# Substitutions in a minibinder against a BrnT family toxin

How can a helical binder cover a surface where greasy side chains lie among acidic and basic ones? Burying hydrocarbon is favorable, but taking water away from a charge has a cost. A BrnT family toxin from Actinomycetes poses this problem to an 83-residue minibinder.

Target sequence: MKERYRFDEASYDAIAGAGLHWTDVQDVLHGKPKVREHIGAVLRIAAQDRRHRWIAVSLIEEDVDNEFLVVSARLLDAAEIAGIERAFREGTKS

Starting binder: SNDTPPQIEEKLVRFAEWIERNVKTVAELRRIAGDEELAKAPLRAAVGPIKEKDAREVVRRFVLDVWPVPLVKLGREEERARQ

Structure prediction before any mutation:
Amino acid sequence: MKERYRFDEASYDAIAGAGLHWTDVQDVLHGKPKVREHIGAVLRIAAQDRRHRWIAVSLIEEDVDNEFLVVSARLLDAAEIAGIERAFREGTKS
Amino acid sequence: SNDTPPQIEEKLVRFAEWIERNVKTVAELRRIAGDEELAKAPLRAAVGPIKEKDAREVVRRFVLDVWPVPLVKLGREEERARQ
């Protein structure tokens, strides 16, 4: 729990433009289970909000260690959700 | 045969890394991110031959999940250069 997530005005605008509220993004950033991936310089975190919707958040690491700026967020589509859920089911079935 | 989801993800990573190395201005980045046809040549430079449907999917994912990050980085670099 050393990571710090920052929001600026552009963050709030991007979240609202995606039809989301910043609290949905906070749920994702502090939620479990989550999928983390690095896509070049992008940190992408996907998890469920408190309503169990899968949301992906894209972040950039700041110059200050362990600080990440929220850059964008979106709902995952049905195919993306199915893939994540299949991976979790396969990981828990024998 | 078209790429599987893991293969799309791998190519997305390679494209994102290529963009970081090769695109030096906000204007160039906006051009690539704003036009699927303009994105295809850089994409093929980054990942080699790719079927049309798969290329559209990689570009779509880049625009949705990735491009705002290099935009922020390049924008900051250009702002610092003006000080």

Every structure and every verdict on binding here comes from computation, with no experiment behind it. Each round alters the incumbent, the best design so far, and is judged against it.

## Round 1: K to F at position 73

K73, in binder helix 4, rests against target I60. Can an aromatic ring take its place?

The predicted loss is large, and no reliable binding arrangement emerges. Lysine's slender, flexible chain may fit where a rigid ring cannot.

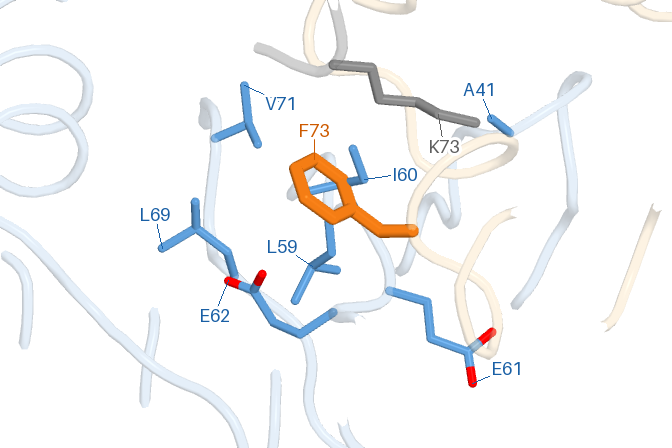
K to F at position 73, overlaid on the incumbent's pose, with the old side chain gray, the new one orange and target residues including I60 and E62 blue. In every panel, a dashed line is a polar contact in that particular model; only those that persist from model to model count as bonds in the text.

## Round 2: E to I at position 20

In binder helix 1, E20 touches target loop residues G40 and A41 and hydrogen-bonds to the A41 backbone. What does isoleucine do here?

Computed binding goes down, and the binder's placement becomes uncertain. A likely reason is that isoleucine's side chain cannot form hydrogen bonds.

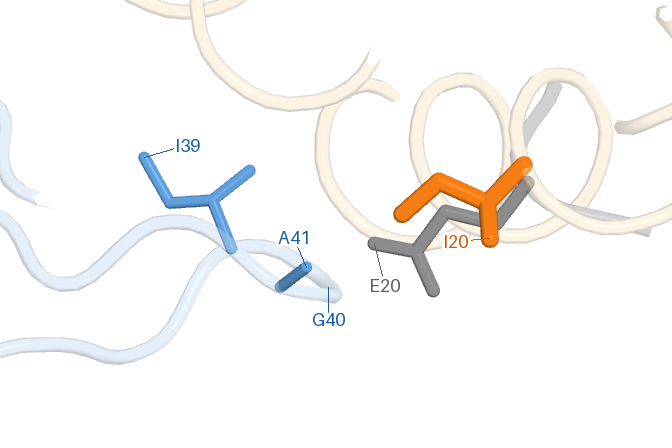
E to I at position 20, overlaid on the incumbent's pose beside target I39, G40 and A41.

## Round 3: R to M at position 76

Binder R76, in helix 4, forms a salt bridge with target E62 but also lies near the positive R6. How does a neutral side chain fare?

It brings a large predicted loss, with no dependable pose. The salt bridge probably outweighs any repulsion.

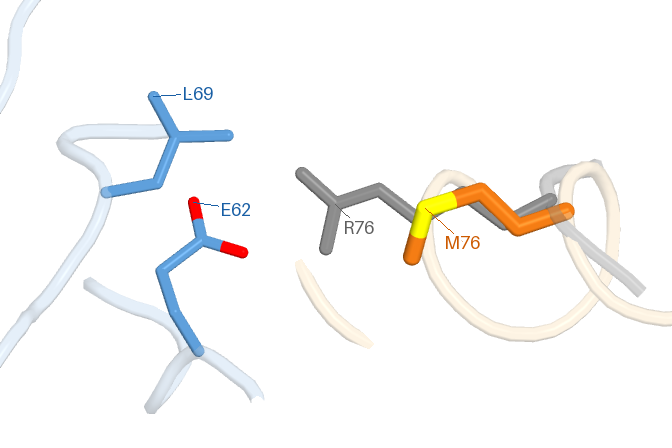
R to M at position 76, superimposed on the incumbent near target E62 and L69.

## Round 4: E to L at position 9, K to G at position 53

Binder E9, in helix 1, sits near another acid, target E37, while K53 in helix 4 has no lasting target contact. What follows when both lose their charge?

Computed binding goes up, and both substitutions enter the new incumbent. L9 meets target I39, binder R61 pairs with E37, and binder P68 reaches target S72, although E20 loses its packing against the loop. Trading repulsion for hydrophobic contact plausibly helps, but neither substitution is tested alone.

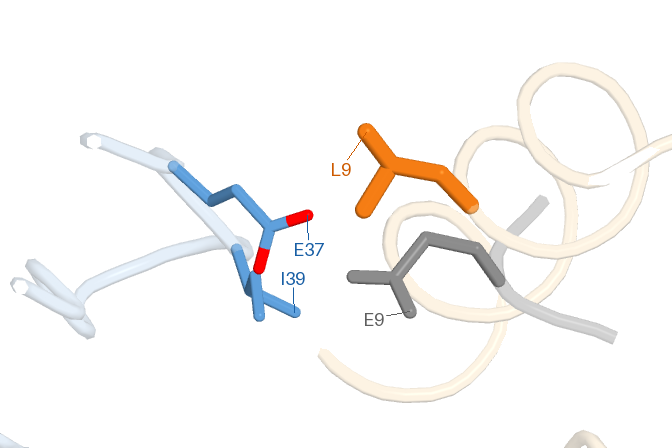
E to L at position 9, with target E37 and I39.

## Round 5: D to E at position 65

D65, in binder helix 4, forms salt bridges with target R44 and R74, and its backbone hydrogen-bonds to S58. Does one extra methylene matter?

Computed binding goes down sharply, leaving no trustworthy model of the complex. Since the charge is unchanged, the position appears to need aspartate's particular reach.

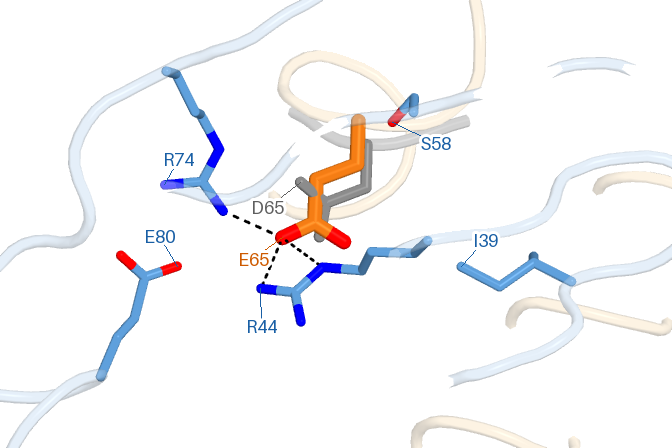
D to E at position 65, with target R44, S58 and R74.

## Round 6: R to N at positions 60 and 61

On binder helix 4, R60 pairs with target D77, and R61 pairs with E37 while lying near R44. Can two neutral amides stand in?

A large predicted loss follows, and the pose is unresolved. Asparagine cannot preserve either salt bridge, though the two positions need not share the blame equally.

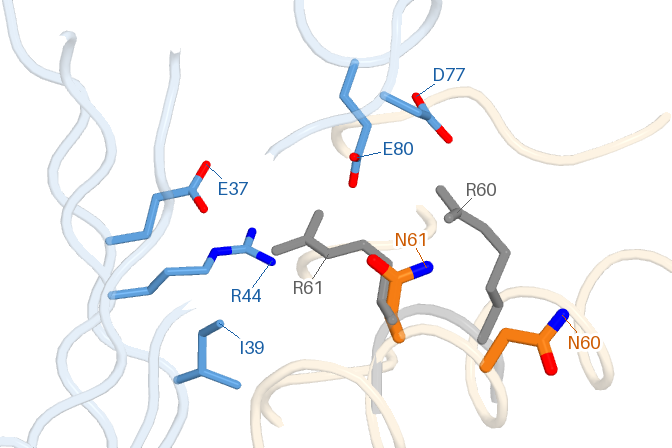
R to N at positions 60 and 61, with target E37, R44 and D77.

## Round 7: L to I at position 12, V to W at position 69

Binder L12, in helix 1, leans on target I39, and V69 in helix 4 nestles among target A41, V42, I60 and V71. What comes of reshaping both?

The result is a predicted loss. I12 only grazes I39, while W69 lies against G40 and A41, giving up valine's strand contacts. Binder V13 and P68 gain contacts, but A16 and V66 lose some, and E20 loses its hydrogen bond. Tryptophan may be too bulky, though its effect is not isolated.

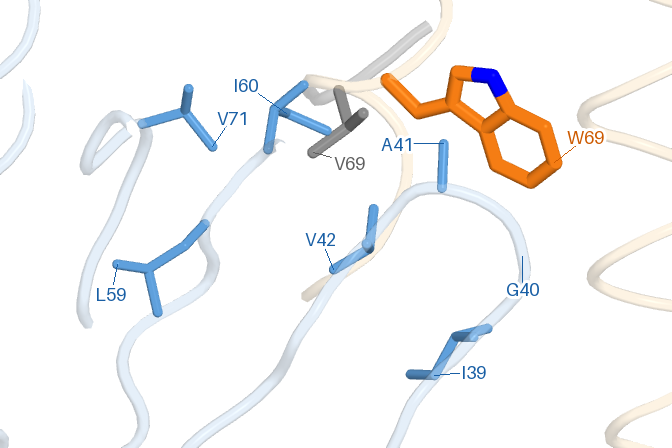
V to W at position 69, with target G40, A41, V42, I60 and V71.

## Round 8: D to P at position 65, R to L at position 76

Binder D65 pairs with target R44 and R74, and binder R76 with E62. What if both become nonpolar?

Computed binding goes far down, with no credible placement. Neither newcomer can make salt bridges, and proline may distort helix 4, so either could be responsible.

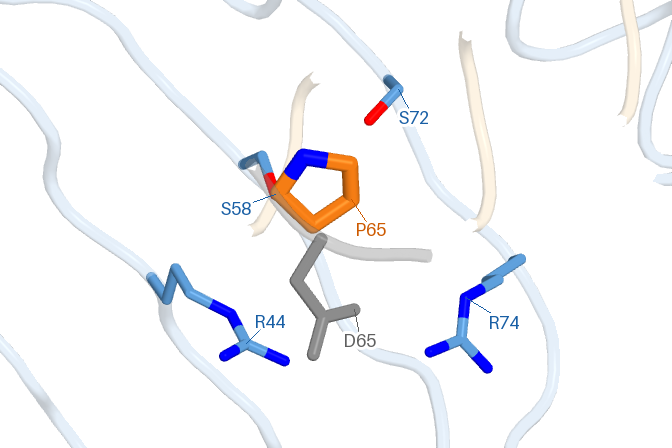
D to P at position 65, with target R44, S58 and R74.

## Round 9: V to Y at position 13

V13 is among the binder's helix 1 residues touching target I39. How does tyrosine compare?

The predicted loss is large, and the binder finds no clear position. The ring probably crowds the packing around I39.

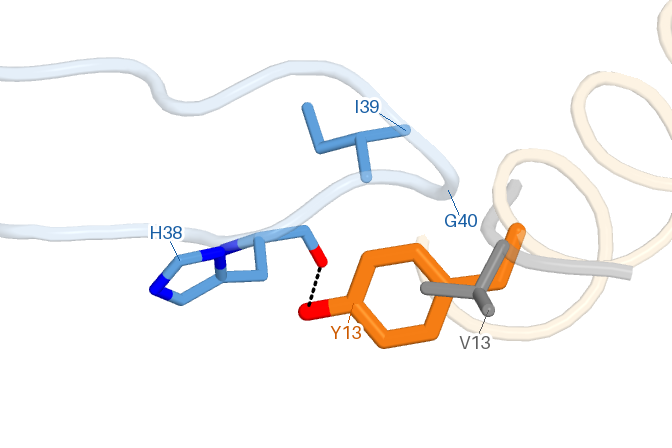
V to Y at position 13, with target H38, I39 and G40.

## Round 10: L to V at position 9, V to R at position 69

Binder L9 touches target I39, and V69 covers the patch around target V42 and I60. What happens when one shrinks and the other gains a charge?

Together they cause a large predicted loss and an uncertain pose. Arginine would be costly to bury here, and valine may fall short of I39, but these effects cannot be separated.

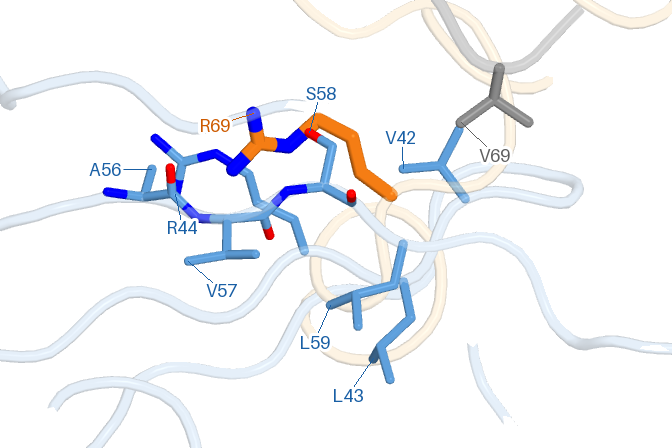
V to R at position 69, overlaid on the incumbent's pose near target V42, R44 and S58.

## Round 11: L to A at position 12, E to Q at position 20

Binder L12 contacts target I39, while E20 hydrogen-bonds to the backbone of target A41. Will alanine and glutamine serve?

Computed binding goes down steeply, without a reliable pose. Alanine offers less hydrophobic surface and glutamine may accept a weaker hydrogen bond; either could contribute.

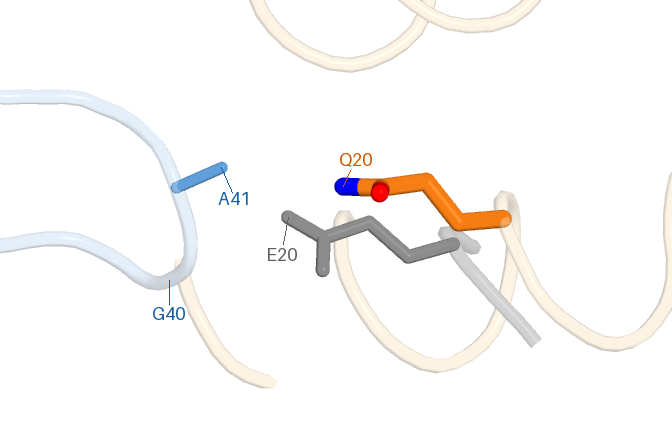
E to Q at position 20, superimposed on the incumbent beside target G40 and A41.

## Round 12: V to M at position 69

Binder V69 sits against nonpolar target residues A41, V42, I60 and V71. Does a longer, flexible nonpolar chain suit them?

This single substitution gives a large predicted loss and no convincing complex. Size and shape seem to matter here as well as hydrophobicity.

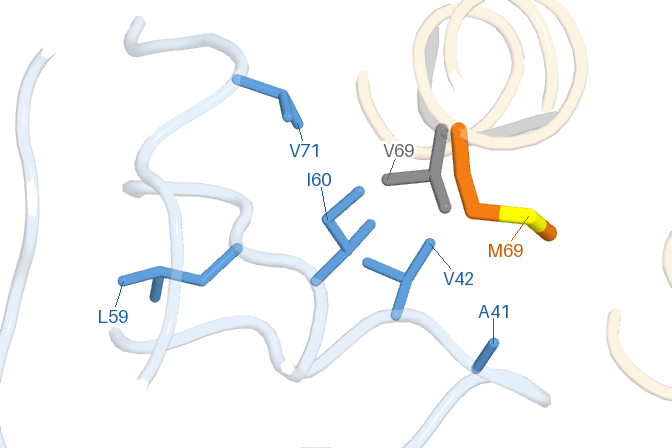
V to M at position 69, with target A41, V42, I60 and V71.

## Round 13: E to L at position 20

Binder E20 holds its hydrogen bond to target A41. What is the effect of leucine?

Computed binding goes down. L20 makes no persistent contact, and binder A16 and V66 part from target I39 and V42, respectively. Taken with the isoleucine result, this suggests that the hydrogen bond helps seat the binder.

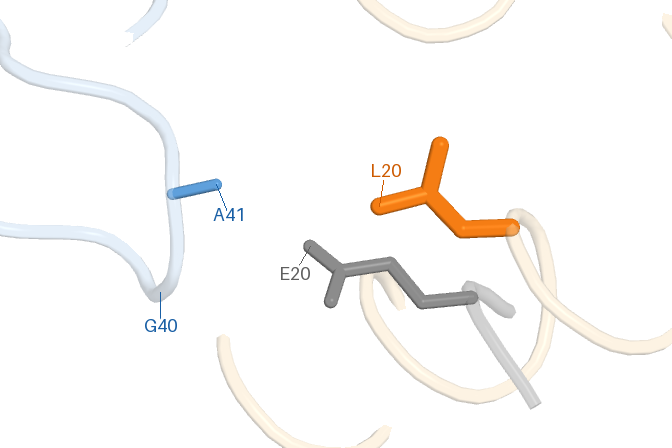
E to L at position 20, with target G40 and A41.

## Round 14: R to K at position 61, V to R at position 69

Binder R61 pairs with target E37 near R44, and V69 occupies the nonpolar patch. How do lysine and arginine fare in their places?

The pair produces a large predicted loss, with placement in doubt. Arginine at 69 is a suspect, as in round 10, but neither round tests it alone.

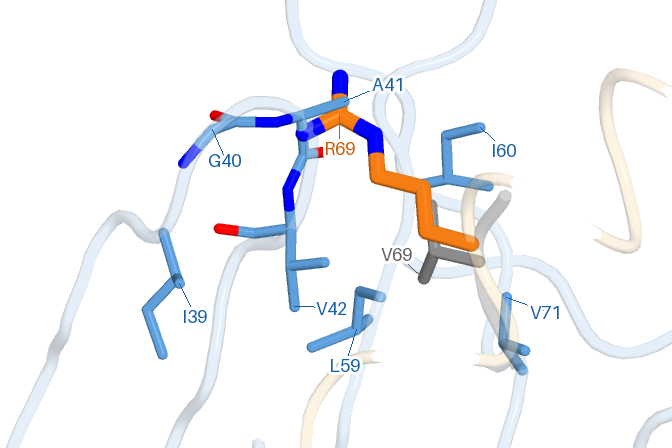
V to R at position 69, overlaid on the incumbent's pose near target V42, I60 and V71.

## Round 15: R to L at position 61

Binder R61 has both a salt bridge to target E37 and a like-charged neighbor in R44. Which way does leucine tip the balance?

The predicted gain is large, and this variant becomes the incumbent. L61 only brushes target R74 and E80, while binder E20 regains its packing against G40 and A41 and P68 leaves S72. With so little direct contact, relief of repulsion near R44 is a plausible explanation, apparently worth more than the lost salt bridge.

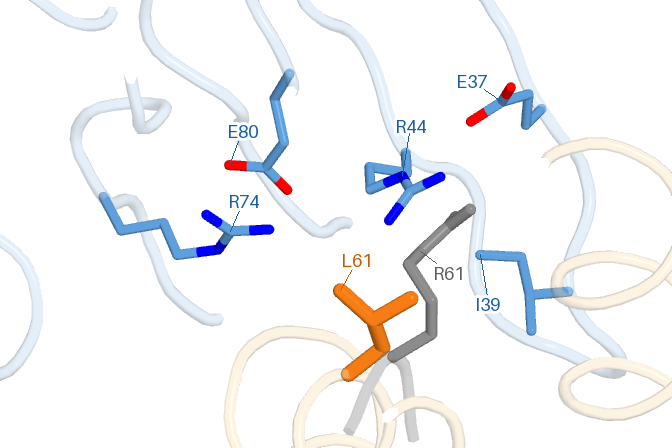
R to L at position 61, with target E37, R44, R74 and E80.

## Round 16: P to L at position 70

P70 lies within binder helix 4 and has no sustained contact with the target. Does replacing it make a difference?

Computed binding goes up, and the substitution is kept. L70 lightly touches target A41 and V42, binder V69 adds contacts with S58 and L59, and K73 reaches A41. Removing proline may let the helix settle more closely against the target.

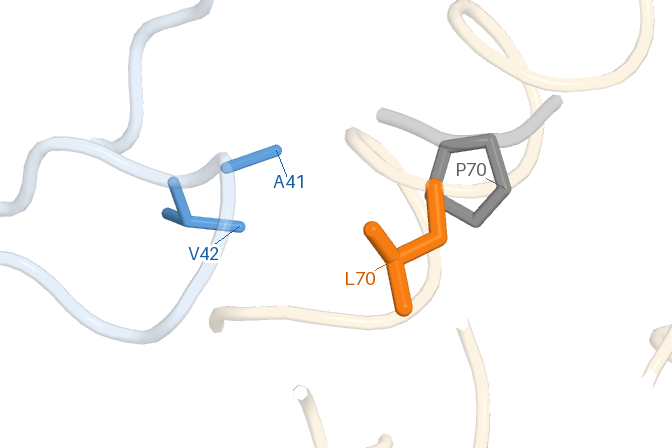
P to L at position 70, with target A41 and V42.

## What this target wants from a binder

The best design comes from round 16 and carries L9, G53, L61 and L70, with a confidently modelled interface and a large predicted gain over the start.

Final binder: SNDTPPQILEKLVRFAEWIERNVKTVAELRRIAGDEELAKAPLRAAVGPIKEGDAREVVRLFVLDVWPVLLVKLGREEERARQ

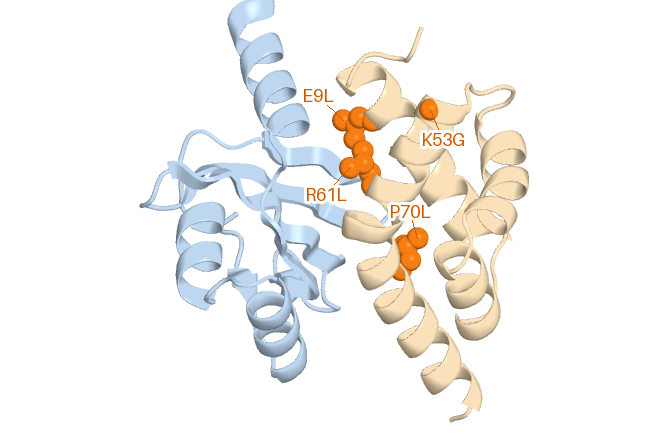
The final complex, with the target pale blue, the binder pale orange and side chains that differ from the start shown as orange spheres.

The predictions favor a closely fitted hydrophobic center. Binder L9, L12, V13, A16 and V66 surround target I39, compact V69 covers V42, I60 and V71, and the flexible chain of K73 lies along I60.

Around that center, they favor specific polar partners: binder E20 for the target's A41 backbone, the short acid D65 for R44 and R74, and R76 for E62. Binder R60 also pairs with D77, though its separate worth is untested. Leucine is preferred over arginine at 61 and over proline at 70.

The changes to avoid, by these predictions, are extra bulk at binder positions 13 and 69, an aromatic ring at 73, nonpolar side chains at 20 and 76, and a longer acid at 65.